The surface the binder covers is a set of strands and adjoining loops on a viral histone-like protein from bacteria. It mixes positively charged lysines and arginines with nonpolar valines, isoleucines and prolines.

Target sequence: MRREPSDHGPRGTLEDEVAGISKSETLNRLSEKTGLAKKQVATVLEELAMLAYKEARNGFTFPGVGKLVVVDRKARMGRNPATGEAISIPAKRVLKFRIAKQAKDSVLAKRTK

The binder is a helical miniprotein of 82 residues that starts with no reliably predicted position on the target.

Starting sequence: PSEETIRRMRSILSQFQPSFIEMIRDLIREDAAIGGDDDGDVDADDLIEIHREYYPDVLEIVKANGVSPKDFLAFAIEEARQ

Computed backbone of the complex, before any changes:
């Protein structure tokens, strides 16, 4: 009688439940497409992320994918819509990622009639 | 959402003062001004945060009518865009 390793893969790695391709596979595919070593690709992606963080307040565009932005909600006098009572709402900064239209169109291509 | 749910949400919205939709339009305009061509990306979570902090009774009114606050606020955002 054999033990059944069939329930799960033989070895778990970090984040076994992550859907999609792994970071390592992403690096492999980019390395193959660009001719850069995996290490060089990894460095580029790390520096890209750091640049995006630094530039987000001005808006940082990942061409074809989206834009990392900081949205400044102004301070305002809001009103309770049920009672009409005024209240002061302070300014707040919110970090958002705006998905490019091209990405939405490409990924969400219509398949229904 | 079902037609009954839409009808219920529209009924709730009609009971609120016009300033409710105008505030949502202002938020959408502010988002659009920063980000180029996207028509602002205010979503229901933004509005839930504001209402939970400053107008918790609005969220309770929506719940009392059998509608989730998130669904109602998403509906209100779509109304504000028209």

Each mutant is made from the current lead and compared with it. All structures and effects here come from computational prediction, not from experiment.

The first mutant changes I to A at position 34, in the binder's helix 2, and the predicted effect is strongly positive. The binder now takes up a definite position, with its A34 against target V71. There are no dependable earlier contacts to compare, but a small side chain may let the helix approach the strand more easily than a branched one. This mutant becomes the current lead.

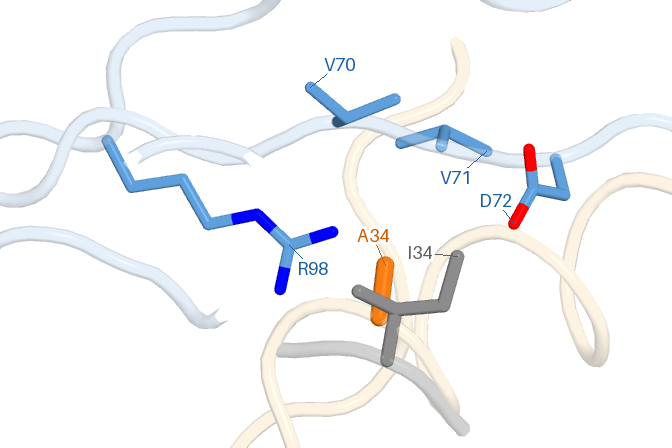
I to A at position 34, with the old side chain in gray, the new one in orange, and target V70, V71, D72 and R98 in blue. The close-ups each come from a single predicted structure, whose polar contacts are dashed; the text goes by what most predictions agree on, which may be fewer bonds.

Two edits in helix 2, L to R at position 27 and D to R at position 31, have a strongly negative predicted effect. In the current lead, L27 rests on target R73, while D31 forms salt bridges with target K96 and R98. The mutant cannot be placed reliably at all. Repulsion between positive charges is a likely cause, though the two edits cannot be judged separately.

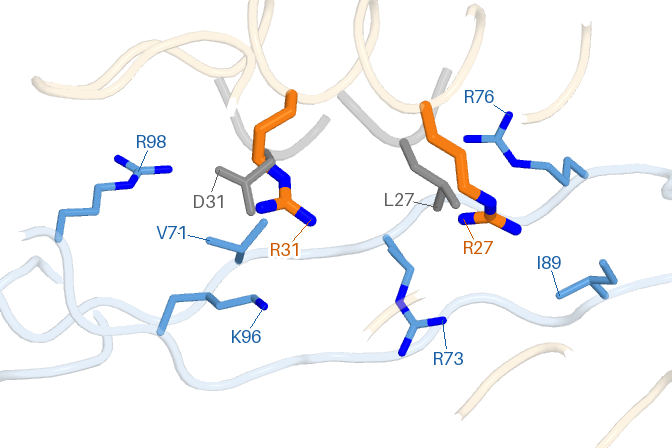
L to R at position 27 and D to R at position 31, with target V71, R73, R76, I89, K96 and R98.

For G to A at position 35, also in helix 2, the predicted effect is neutral. The backbone hydrogen bond to target K67 survives and the added methyl group meets target R98, but binder D38 loses its salt bridge to that arginine. Gain and loss may cancel, and the current lead keeps glycine.

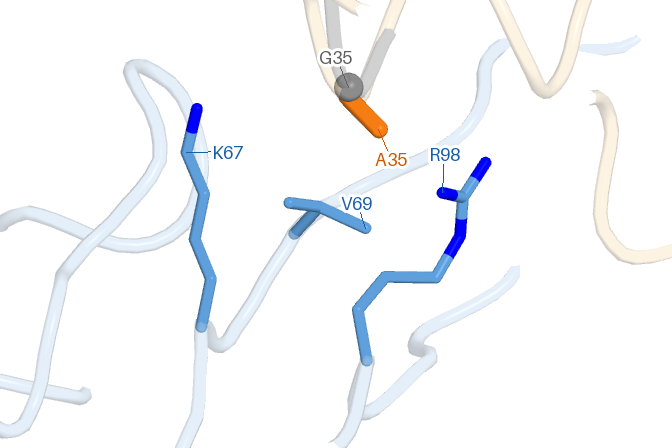
G to A at position 35, with target K67, V69 and R98.

Changing D to S at position 26 has a negative predicted effect. This helix 2 aspartate only grazes target R76, whereas serine hydrogen bonds to it, and binder L27 gains contact with it too. These added contacts do not explain the decline.

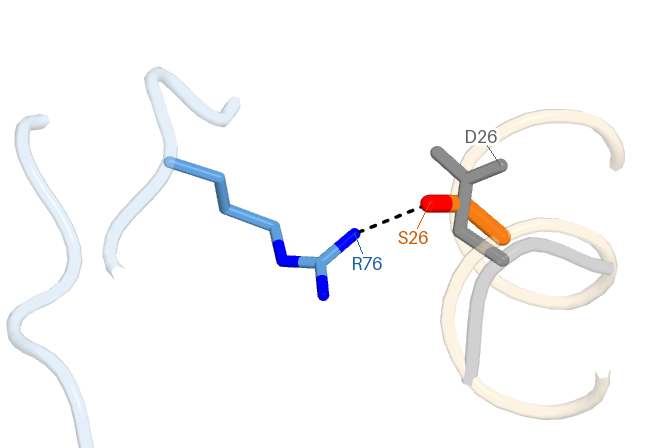
D to S at position 26, beside target R76.

With D to F at position 41, in a binder loop, the predicted effect is negative. Phenylalanine keeps the backbone hydrogen bond to target K96 and spreads over target V69, V71, K96 and R98. However, binder D31 trades its salt bridge with target R98 for one with R73, and binder G35 loses its bond to target K67. The ring may disturb a polar network worth more than the added packing.

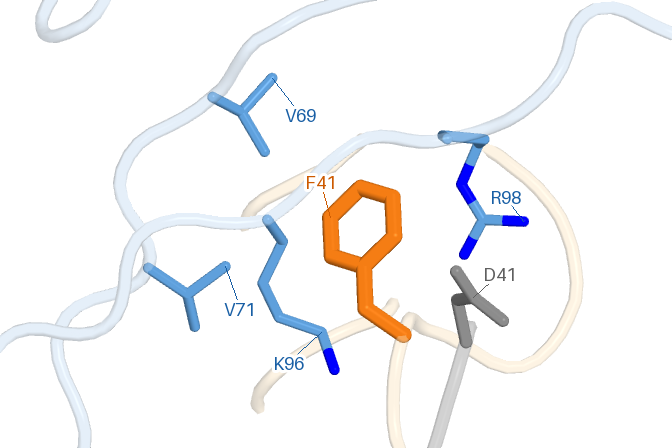
D to F at position 41, with target V69, V71, K96 and R98.

Pairing M to Q at position 23 with A to E at position 32, both in helix 2, gives a neutral predicted effect. Methionine lies against target R76, while glutamine shifts to target G78 and R79 and hydrogen bonds to the R79 backbone. Binder E32 finds no lasting partner. Lost salt bridges, from binder E30 and D31 to target R76 and K96 respectively, may offset the gains. Neither edit is kept.

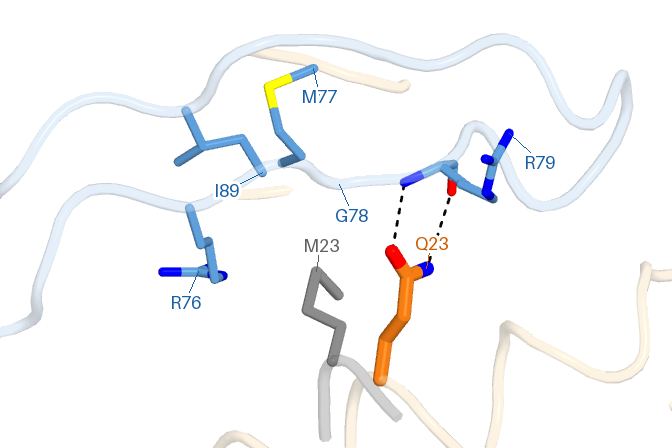
M to Q at position 23, with target R76, M77, G78, R79 and I89.

In helix 3, Y to Q at position 54 has a negative predicted effect. Tyrosine covers a nonpolar patch made of target I87, I89 and P90, of which glutamine reaches only I87. A broad ring probably suits this patch better than a narrow polar chain.

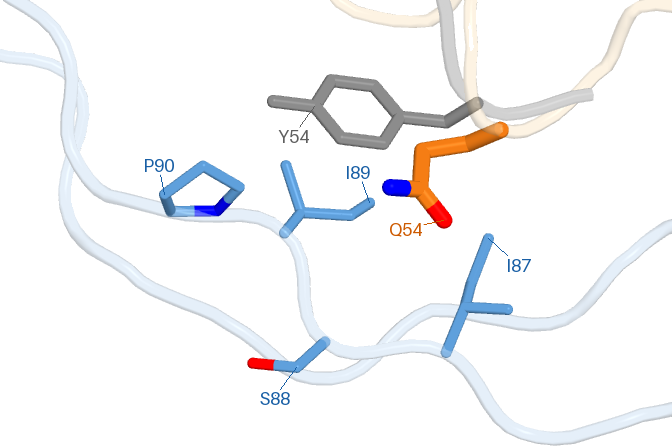
Y to Q at position 54, with target I87, S88, I89 and P90.

The next mutant combines L to W at position 27 with G to K at position 35, and the predicted effect is strongly negative. Tryptophan keeps the contact with target R73 and adds R76. Lysine gives up the backbone bond to target K67 and brings a positive charge close to target R98, while binder D31 loses its salt bridge to target K96. Repulsion is a plausible cause, but tryptophan's bulk could also contribute.

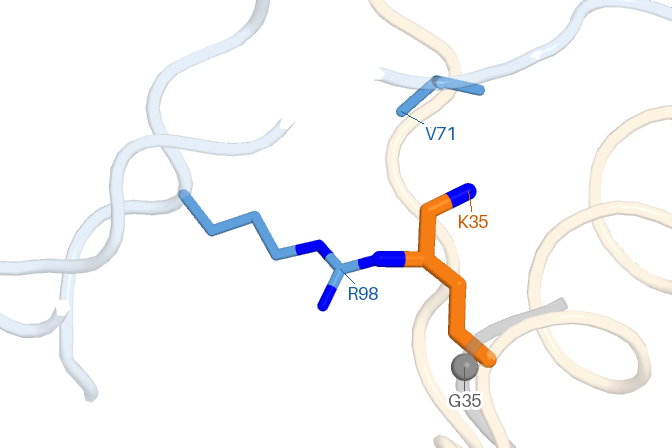
G to K at position 35, with target V71 and R98 and the old binder overlaid on the new pose.

For D to P at position 46, the predicted effect is strongly negative. The aspartate forms salt bridges with target R73 and K96, and the mutant has no well-defined placement. Proline removes the charge and lacks the backbone NH that a helix uses for hydrogen bonding, so it may also distort helix 3.

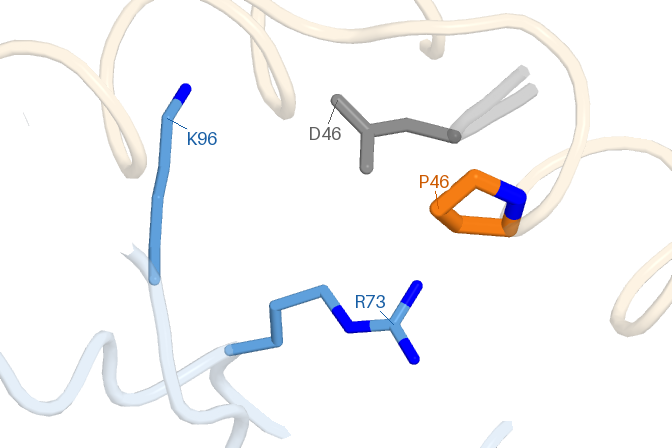
D to P at position 46, with target R73 and K96.

Changing Y to L at position 54 gives a negative predicted effect. Leucine touches target I89 but misses I87 and P90, and binder Y55 loses its own contact with I89. Taken with the glutamine result, this suggests that the patch calls for the reach of a ring as well as nonpolar character.

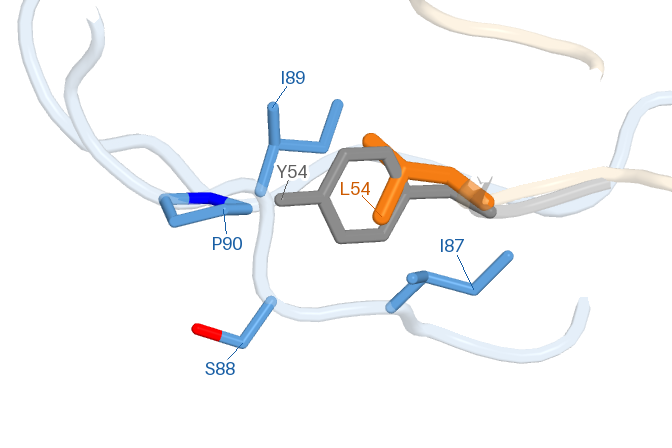
Y to L at position 54, with target I87, S88, I89 and P90.

An edit of F to L at position 20, in helix 2, is neutral in its predicted effect. Leucine does not maintain the ring's contact with target P81, and hydrogen bonds from binder Q17 and Y55 to the target backbone also disappear. The contacts leave it unclear why this costs so little. The current lead retains F20.

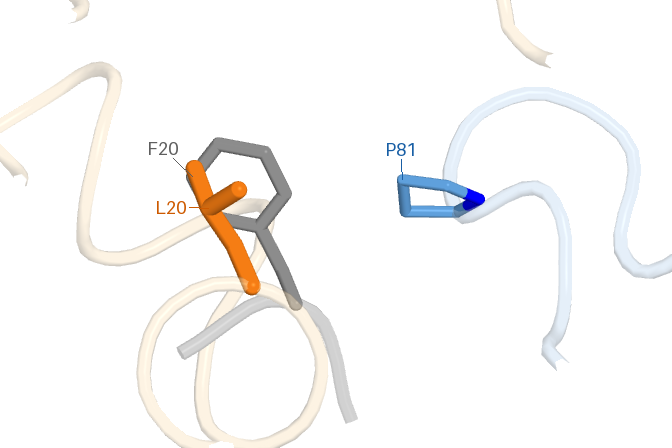
F to L at position 20, beside target P81.

With V to Q at position 42, in the loop before helix 3, the predicted effect is negative. Valine merely brushes target K96, and glutamine gains a hydrogen bond to the backbone of target F97. Yet binder D38, D41 and E49 lose polar links to target R98, K96 and K92 respectively. The new bond may draw the loop out of a more favorable arrangement.

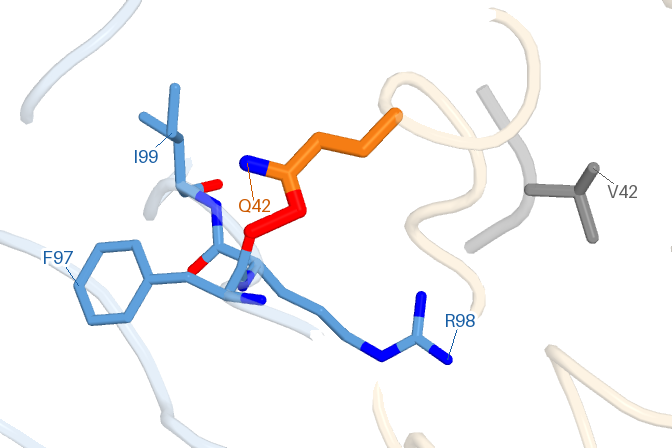
V to Q at position 42, with target F97, R98 and I99 and the old binder overlaid on the new pose.

Together, M to E at position 23 and D to E at position 46 have a positive predicted effect. Binder E23 moves from target R76 to G78 and hydrogen bonds to the backbone of target R79, while binder E46 preserves the salt bridges to target R73 and K96. Binder Q17 gains packing on target P81 and G84, though some salt bridges elsewhere are lost. Glutamine at position 23 makes similar contacts in a neutral mutant, so the added charge or the longer reach at 46 may matter, but neither is isolated. Both edits enter the current lead.

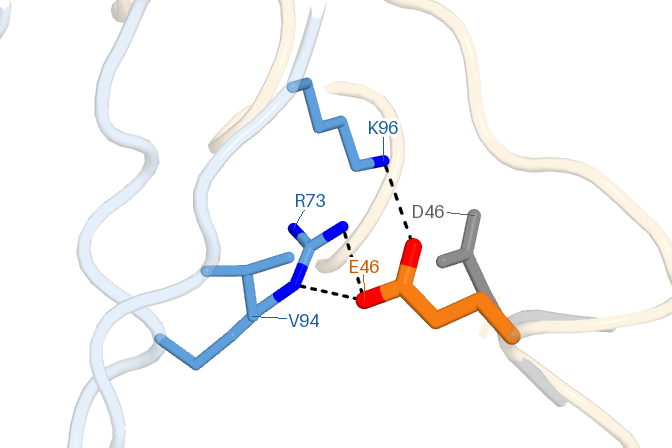
D to E at position 46, with target R73, V94 and K96.

Combining Q to E at position 15, in helix 1, with D to L at position 31 gives a strongly negative predicted effect. Position 15 only skims target P81 with either side chain. Leucine at 31 keeps the backbone hydrogen bond to target R98 but cannot form the aspartate's salt bridges, here to target R73 and K96. That loss is the likelier cause, although the paired edits leave it unproven.

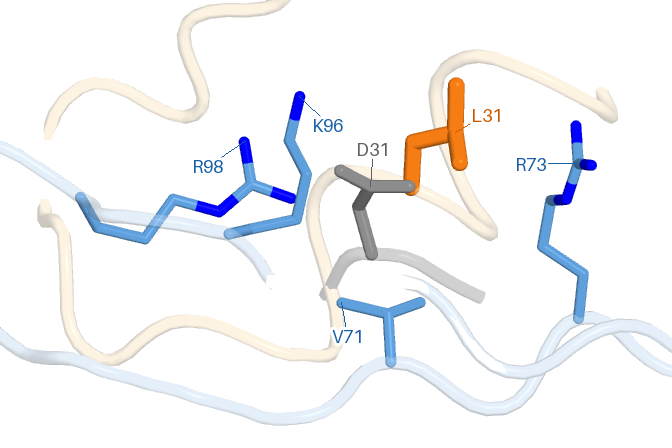
D to L at position 31, with target V71, R73, K96 and R98.

For D to I at position 26, the predicted effect is positive. The aspartate has no stable target contact in the current lead, and isoleucine only just reaches target R76, but binder E23 now settles against that arginine. Removing the charge seems insufficient as an explanation, since serine does that too. Isoleucine may instead support helix 2 or help position its neighbors. The edit is carried forward.

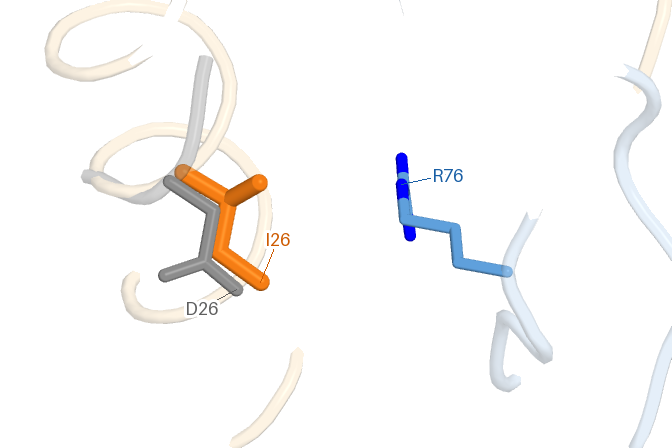
D to I at position 26, beside target R76.

A mutant with S to E at position 19, in helix 2, and Y to F at position 55, in a loop, has a negative predicted effect. Binder E19 loses serine's faint contact with target R79. Phenylalanine adds packing on target G78 and I89 but lacks tyrosine's hydroxyl, and the hydrogen bond to the R79 backbone disappears. Binder E23 also loses its packing on target R76 and G78. The missing bond may matter, but either edit could be responsible.

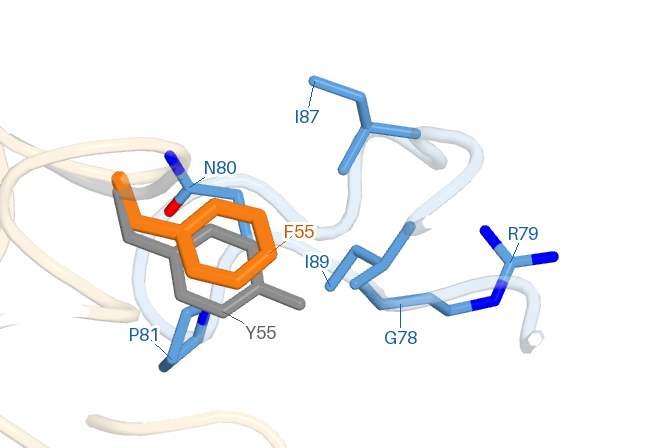
Y to F at position 55, with target G78, R79, N80, P81, I87 and I89.

When E to F at position 23 accompanies A to I at position 34, the predicted effect is strongly negative. Phenylalanine lies against target R76 and I89 but forfeits glutamate's salt bridge to R76 and its bond to the target R79 backbone. Isoleucine touches target V69 and R98 as well as V71. The first mutant shows that alanine is favored here, so restoring isoleucine probably contributes, perhaps along with the polar losses at 23.

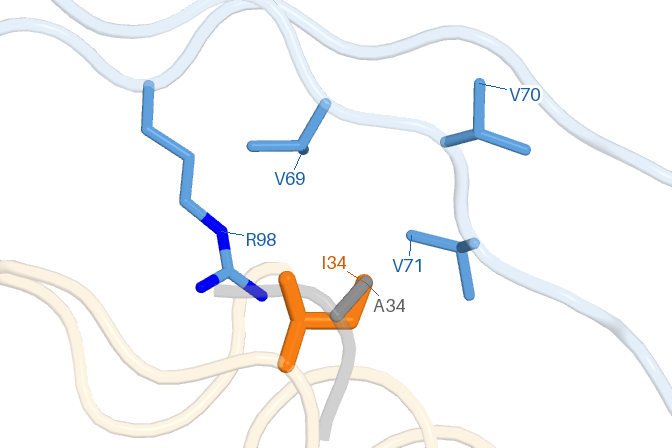
A to I at position 34, with target V69, V70, V71 and R98.

Changing F to I at position 16, in the loop after helix 1, has a strongly negative predicted effect. Both side chains rest on target P81, so the contacts alone do not account for it. Aromatic rings often stack well against proline, and a branched chain may be a poor substitute.

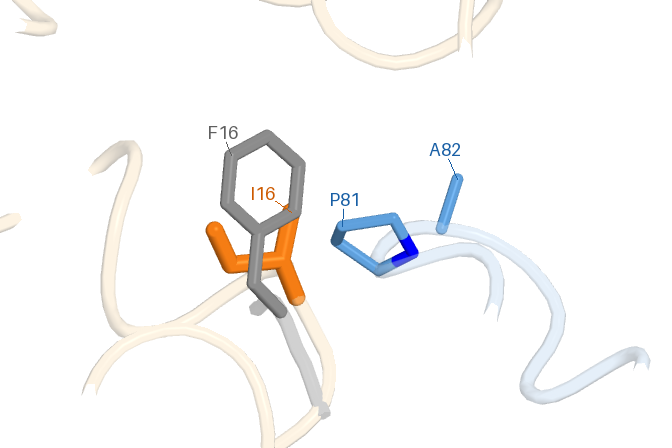
F to I at position 16, with target P81 and A82.

The best design overall carries I to A at position 34, M to E at position 23, D to E at position 46 and D to I at position 26. Relative to the start, their combined predicted effect is strongly positive, and the interface is modelled with confidence.

Final sequence: PSEETIRRMRSILSQFQPSFIEEIRILIREDAAAGGDDDGDVDADELIEIHREYYPDVLEIVKANGVSPKDFLAFAIEEARQ

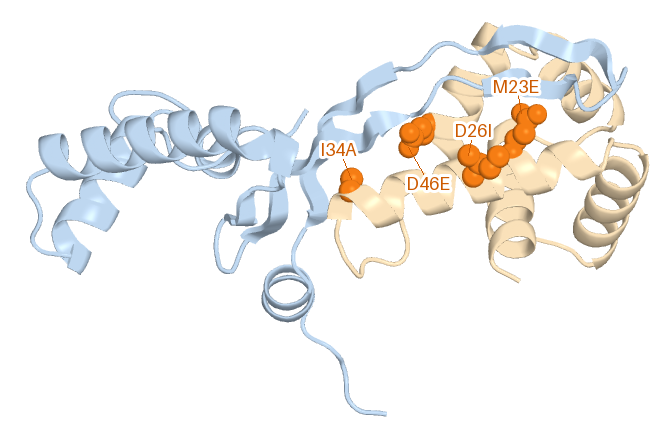
The whole final complex, with the target in pale blue, the binder in pale orange and the side chains that differ from the start as orange spheres.

Against this target, the predictions favor acidic side chains facing the basic strands. Binder D31 pairs with target K96 and R98, binder E46 with target R73 and K96, binder E23 with target R76, and binder D38 with target R98. Among these charges, they favor a small alanine at binder position 34 against target V71 and isoleucine at 26 on the rim, while binder L27 rests on target R73.

Around the target's loops, the predictions favor aromatic rings: binder F16 on target P81, binder Y54 across target I87, I89 and P90, and probably tyrosine at 55 for its bond to the target R79 backbone. Binder position 20 tolerates leucine. The changes to avoid are proline at 46, loss of the ring at 16 or 54, and larger residues at 41 or 42 that rearrange the polar contacts nearby. Paired edits also warn against adding positive charge at 27, 31 or 35 and against removing the acid at 31. Extra contact alone is a poor guide to predicted binding, especially when it displaces salt bridges or backbone hydrogen bonds.